Researcher: A tyrosine on one of the target's strands, among leucines, valine and isoleucine, stands out at this site. The target is a ubiquitin-like domain-containing protein from Diploscapter pachys.

Target sequence: MRLNSFVKLLVSFCIVGVQYSEGLRSLNLRGIKRDFYFTTDKTVSELKWKLAELGEGSPTGIFLIFGREKLTDDRTLDSYGITKDSLIYVVERNLLH

Starting minibinder: EEEEEEEIEELLEELEREMLLDIKEARKLPKKKGKSVLADLIPRFFDIVVRLRAKLKSSPFSRPLVKKYRRVIKKINQKFVEAWDAIEEQ

Co-folded model of the target and the binder:
Amino acid sequence: MRLNSFVKLLVSFCIVGVQYSEGLRSLNLRGIKRDFYFTTDKTVSELKWKLAELGEGSPTGIFLIFGREKLTDDRTLDSYGITKDSLIYVVERNLLH
Amino acid sequence: EEEEEEEIEELLEELEREMLLDIKEARKLPKKKGKSVLADLIPRFFDIVVRLRAKLKSSPFSRPLVKKYRRVIKKINQKFVEAWDAIEEQ
């Protein structure tokens, strides 16, 4: 392996790692924008529990929109094409205030 | 200022009218297409609401205007959720 190719491989590995540490984003109707670490191989259900931990309330009281789809609990985020730079819209079923 | 409040009030009425119409029309579509159309309304709705919220927080607008803002947003959200659930049952 040429030295130049080896250095390029190491840089690519480091870049991939840095990209993996970037956060997922969400927005709700209260104007709250969240940026948090979350891997996209996890399920929508797991994401809803993470959002609940961050203050969005019960997972059963919300649903999530990405692109032209409402996200279903059993699917993984990456199955929807969601990446670290994606924006997820959080819809509250009963918006009280 | 009073003129700005009237502009915001008119914008809220237009937002309510347009969103409720779009939601109503989406409910008439076949299940798969209706869901896609409904979901596509959300980015536009959220963008407008977030911009209006920021504007309302930056200025001392009247209590009636702020209450109308909240009522309109709550109504649109309720109709969206109802439409979504109705299409799911088709």

Modeller: That is target Tyr89. The binder's second helix covers it and nearby Leu27 and Leu29, while the third reaches target Phe63, Lys70 and Arg93. All structures here, and all verdicts on binding, are computed rather than measured. Each candidate is compared with the reference, the best design so far.

Researcher: Would ordering Asn77→His, in the third helix, give me a better binder?

Modeller: No, a far worse one is predicted. Asn77 sits against target Leu29 and Leu95 and hydrogen-bonds to the backbone of Glu92. Histidine yields no reliable pose, perhaps because its ring cannot fit while keeping that bond.

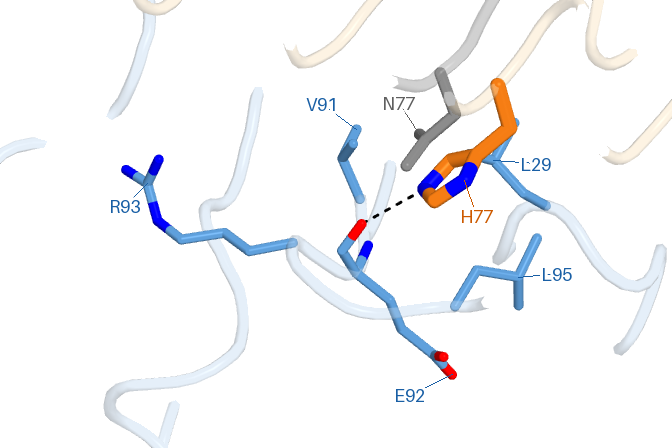
Asn77→His near target Leu29, Glu92 and Leu95, with the old side chain gray, the new one orange and target residues blue. Here and below, any dashes link polar atoms that lie close in one sampled model; the text counts only contacts that most of the models share.

Researcher: How does Glu88→Leu, further along that helix, affect the favourability of binding?

Modeller: It goes down in the prediction. Glu88 has no consistent partner, whereas leucine touches target Lys70, but binder Phe80 loses target Phe63 and Val91. A hydrophobic group may be a poor substitute for an acid near lysine.

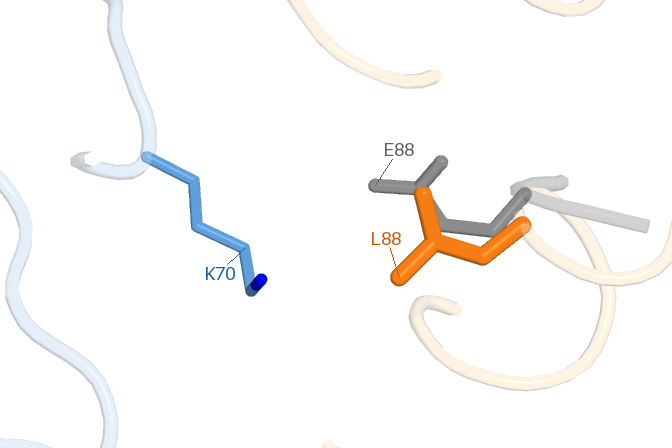
Glu88→Leu beside target Lys70.

Researcher: Would a Val81→Thr variant lose grip on the target?

Modeller: Yes, its predicted grip loosens sharply. Val81 rests against target Phe63 and Arg93, and with threonine no dependable pose emerges. The two are similar in size, so the likely cost is putting a hydroxyl where a methyl packs.

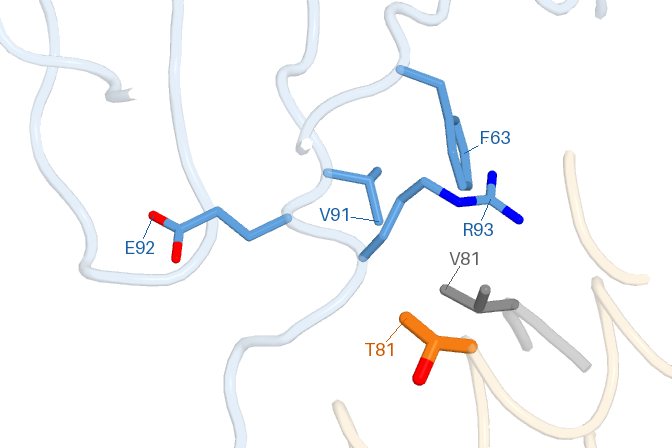
Val81→Thr near target Phe63 and Arg93.

Researcher: Does Trp84→Tyr favour binding or disfavour it?

Modeller: The prediction favours it, and this becomes the reference. Tryptophan touches only target Lys70, while tyrosine also reaches Phe63 and Ile65, suggesting that the smaller ring fits this patch better. Binder Glu88 gains a salt bridge to Lys70, although Phe80 loses its contacts.

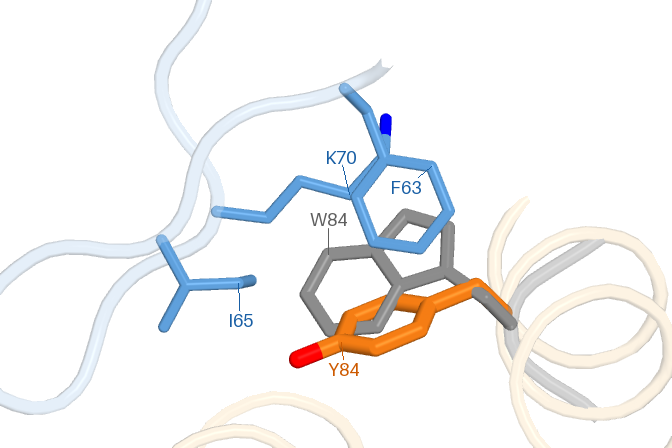
Trp84→Tyr among target Phe63, Ile65 and Lys70, with the old binder laid onto the new pose.

Researcher: If Ile42→Lys + Tyr84→Phe were the only differences from the reference, would binding remain the same?

Modeller: No, it is expected to fall steeply, and the pose becomes uncertain. Ile42, in the second helix, lies against target Ile65 and Tyr89, so lysine would bring charge into a hydrophobic patch. That seems the likelier culprit, but the loss of Tyr84's hydroxyl cannot be judged separately.

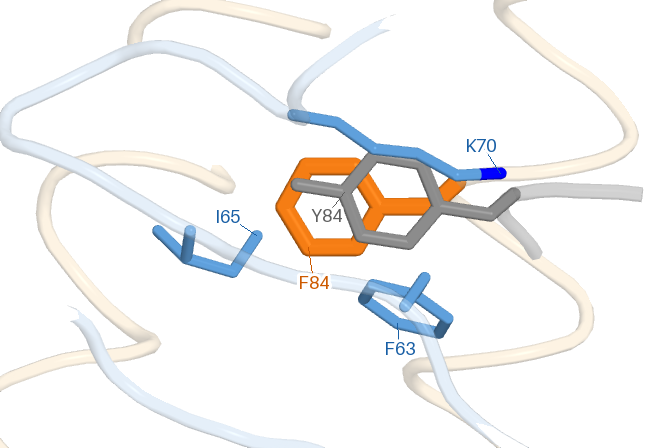
Tyr84→Phe near target Phe63, Ile65 and Lys70.

Researcher: Would ordering Glu14→Arg + Asp85→Ser get me a better binder?

Modeller: No, the prediction is for an equivalent one. Glu14, in the first helix, touches target Arg2 and hydrogen-bonds to Ser5, while Asp85 forms a salt bridge with target Arg93. Neither replacement keeps a partner, so these polar contacts appear dispensable.

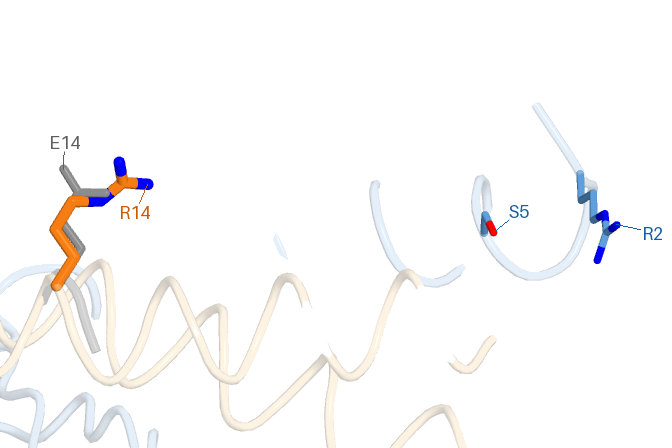
Glu14→Arg near target Arg2 and Ser5.

Researcher: What does Glu14→Ala alone do to the favourability of binding?

Modeller: The computed favourability is essentially unaffected. Alanine gives up the same contacts with target Arg2 and Ser5, and binder Glu18 loses its hydrogen bond to Arg2's backbone. The start of the target chain seems to contribute little.

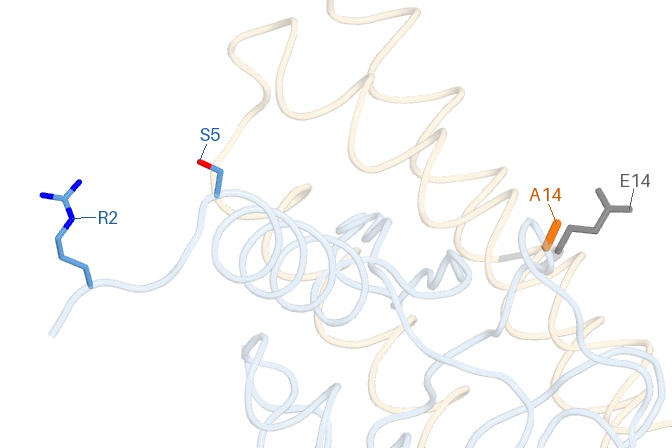
Glu14→Ala near target Arg2 and Ser5.

Researcher: Would Arg51→Met + Asn77→Ile loosen the grip?

Modeller: Yes, greatly, according to the model. The binder shifts, and position 51, in the second helix, loses target Leu10 and Phe13. Ile77 touches target Leu29, Phe63 and Val91 but cannot make asparagine's hydrogen bond to Glu92. Together with the histidine result, this points to position 77, though Met51 may share the blame.

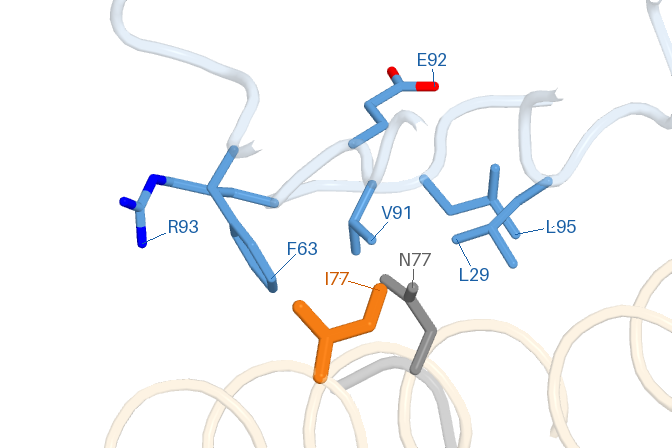
Asn77→Ile near target Leu29, Phe63, Val91 and Glu92.

Researcher: Does Phe46→Ala + Phe80→Leu favour binding or disfavour it?

Modeller: Neither, it seems from the prediction. Phe46 spans target Leu27 to Leu29 and Tyr89 to Val91, whereas alanine keeps only Leu27 and Tyr89. Leu80 grazes target Leu29, where Phe80 has no regular contact. The binder resettles, bringing its Val49 to target Arg30 and its Val50 to Lys33, which may offset the missing ring.

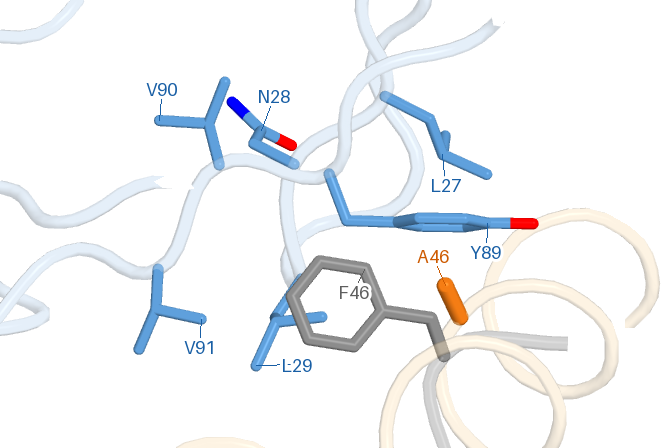
Phe46→Ala near target Leu27, Leu29, Tyr89 and Val91.

Researcher: With only Glu18→Thr + Ala39→Gln changed, would binding stay the same?

Modeller: No, a large decrease is predicted. Thr18 loses target Arg2. Ala39, in the second helix, nestles against the target loop at Arg68 and Glu69. Glutamine hydrogen-bonds to Arg68's backbone but loses Glu69, and the binder moves, possibly because the longer side chain needs room.

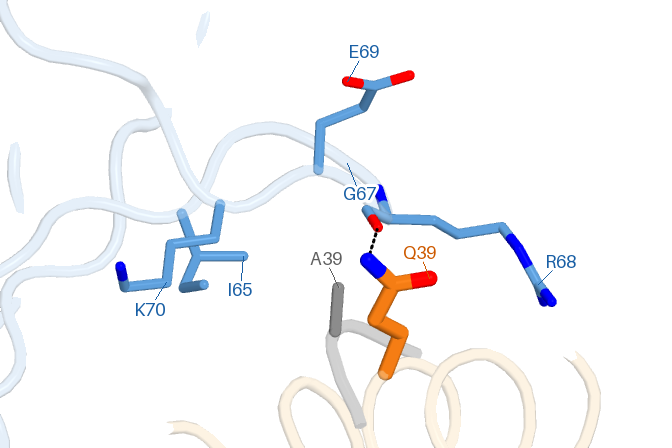
Ala39→Gln beside target Arg68 and Glu69.

Researcher: Would ordering Glu18→Gln + Ala39→His give me a better binder?

Modeller: No, it is modelled as worse. Gln18 also loses target Arg2. His39 adds target Ile65 and a hydrogen bond to Gly67's backbone, but binder Asp40 stops packing against Arg68 and Tyr84 loses Phe63. Glu18's hydrogen bond vanishes harmlessly in other candidates, so I suspect bulk at 39, although neither pair isolates it.

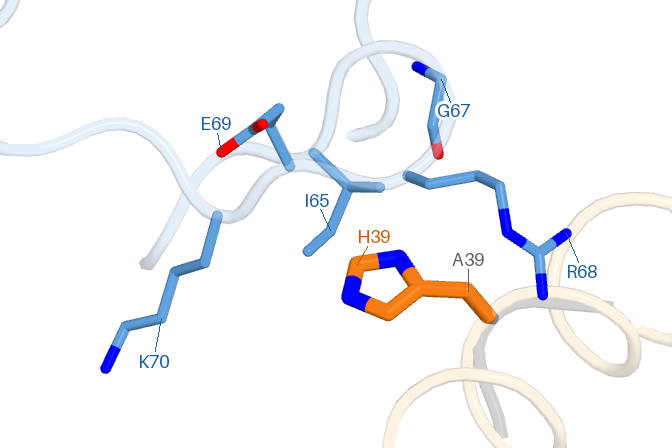
Ala39→His near target Ile65, Gly67, Arg68 and Glu69, with the old binder laid onto the new pose.

Researcher: How is the favourability of binding affected by Glu88→Arg?

Modeller: It is predicted to drop. The salt bridge with target Lys70 gives way to a positive charge close to both Lys70 and Arg93. Repulsion is plausible, and since leucine also fares worse, this position appears to prefer an acid.

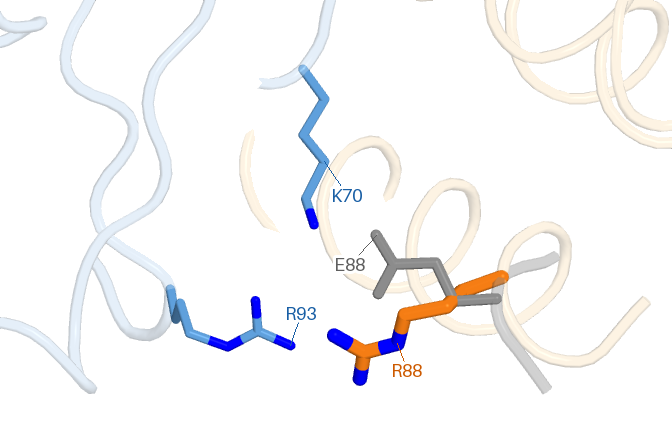
Glu88→Arg near target Lys70 and Arg93.

Researcher: Would Ser36→Ile, in the second helix, cost any grip?

Modeller: No, the modelled grip stays about the same. Serine hydrogen-bonds to target Arg68, and isoleucine leans against it instead. Arginine offers both polar groups and a carbon chain, so either contact may serve.

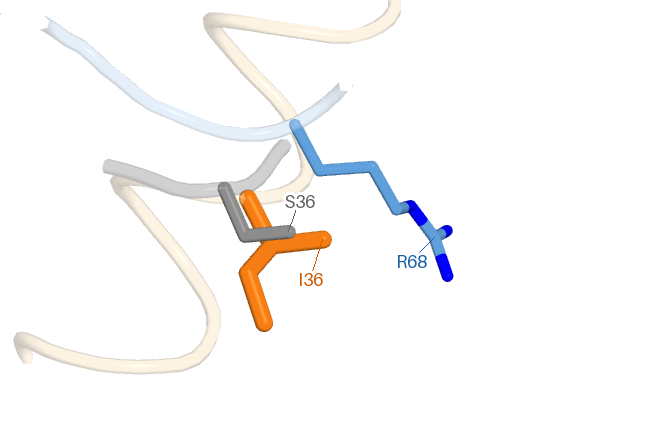
Ser36→Ile beside target Arg68.

Researcher: Does Phe46→Ala + Asp47→His favour binding or disfavour it?

Modeller: It favours predicted binding, and both replacements join Tyr84 in the reference. Ala46 again keeps target Leu27 and Tyr89 as the binder shifts. Asp47 has no stable contact, but histidine lies against both residues and hydrogen-bonds to Tyr89. The earlier Ala46 candidate only breaks even, which suggests His47 matters, perhaps using the vacated space, but no candidate carries it alone.

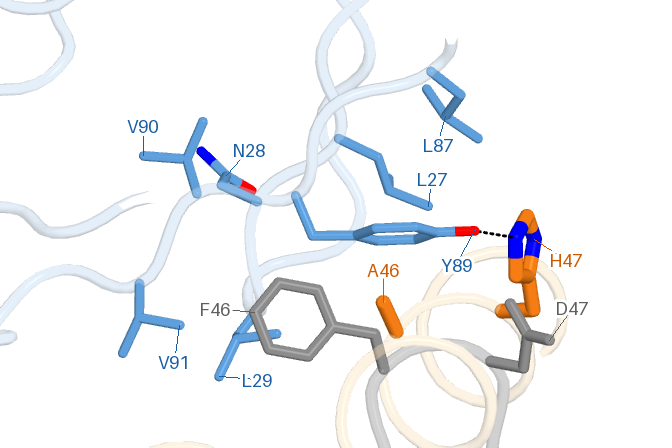
Phe46→Ala + Asp47→His near target Leu27 and Tyr89.

Researcher: If Glu14→Ala were the only difference from this reference, would binding remain the same?

Modeller: Yes, about the same is expected. In this pose neither glutamate nor alanine has a lasting target contact, so there is little to lose.

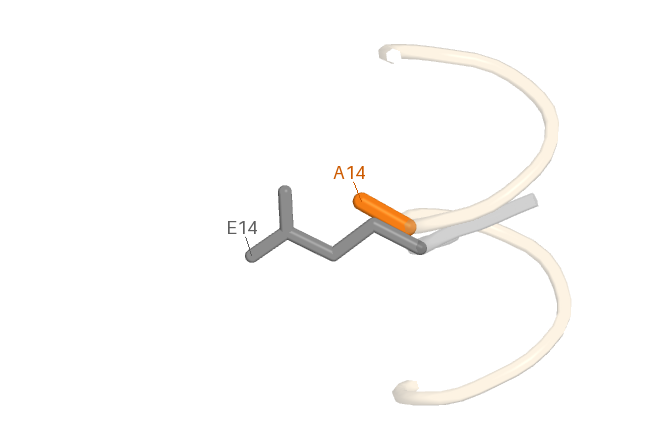
Glu14→Ala, with no target residue close enough to draw.

Researcher: Would ordering Arg51→Gln give me a better binder?

Modeller: No, a comparable one is predicted. Arg51 no longer holds a target contact, and glutamine finds none, so the charge here seems unimportant in this pose.

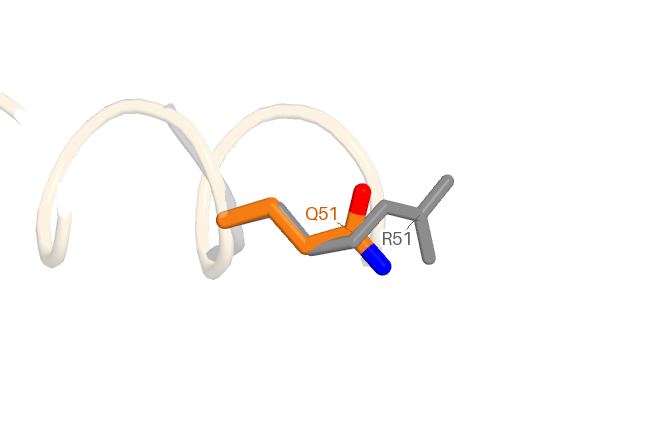
Arg51→Gln, with no target residue near enough to show.

Researcher: How does Ser36→Ala affect the favourability of binding?

Modeller: The prediction leaves it roughly unchanged. Serine now only brushes target Arg68, and alanine rests against it. As with isoleucine, the hydroxyl appears unnecessary.

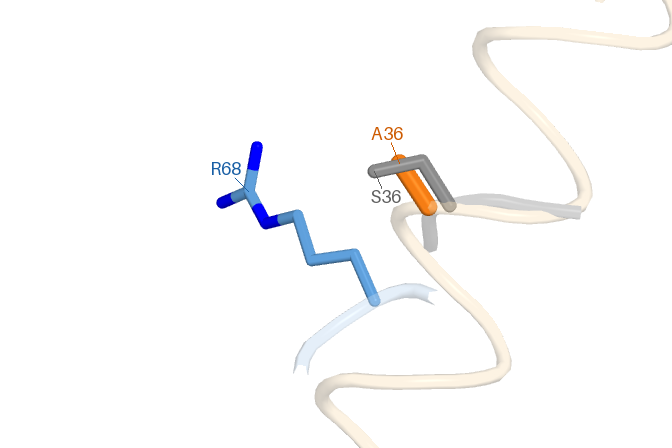
Ser36→Ala beside target Arg68.

Researcher: Which design comes out best overall?

Modeller: The one carrying Phe46→Ala + Asp47→His + Trp84→Tyr, predicted to bind far better than the start, with a confidently modelled interface.

Final sequence: EEEEEEEIEELLEELEREMLLDIKEARKLPKKKGKSVLADLIPRFAHIVVRLRAKLKSSPFSRPLVKKYRRVIKKINQKFVEAYDAIEEQ

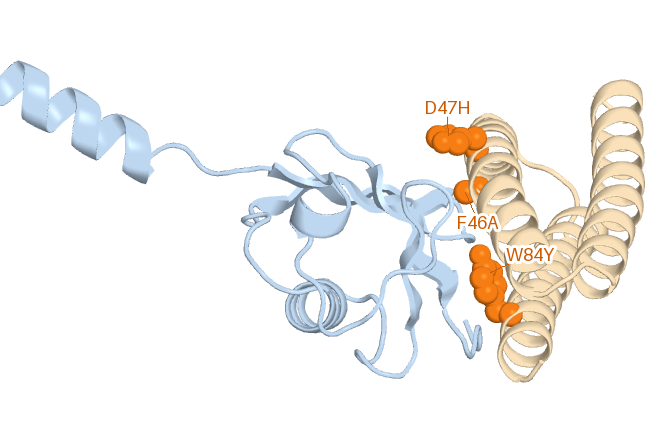
The whole final complex, with the target pale blue, the binder pale orange and the side chains that differ from the start as orange spheres.

Researcher: What does this target want from a binder?

Modeller: The predictions favour covering its hydrophobic strands with well-fitted side chains. On the binder's second helix, that means nonpolar Ile42 against target Ile65, Tyr89 and Val91, and small Ala46 paired with hydrogen-bonding His47 at target Leu27 and Tyr89. On the third, they favour Asn77 bonding to the backbone of target Glu92, nonpolar Val81 against Arg93, Tyr84 across Phe63, Ile65 and Lys70, and acidic Glu88 beside Lys70.

Binder positions 14 and 36 look tolerant, as do 51 in the final pose and, tentatively, 85. The predictions argue against histidine at 77, threonine at 81, and leucine or arginine at 88. With less certainty, because these replacements come in pairs, they also argue against bulk at 39, positive charge at 42 and isoleucine at 77.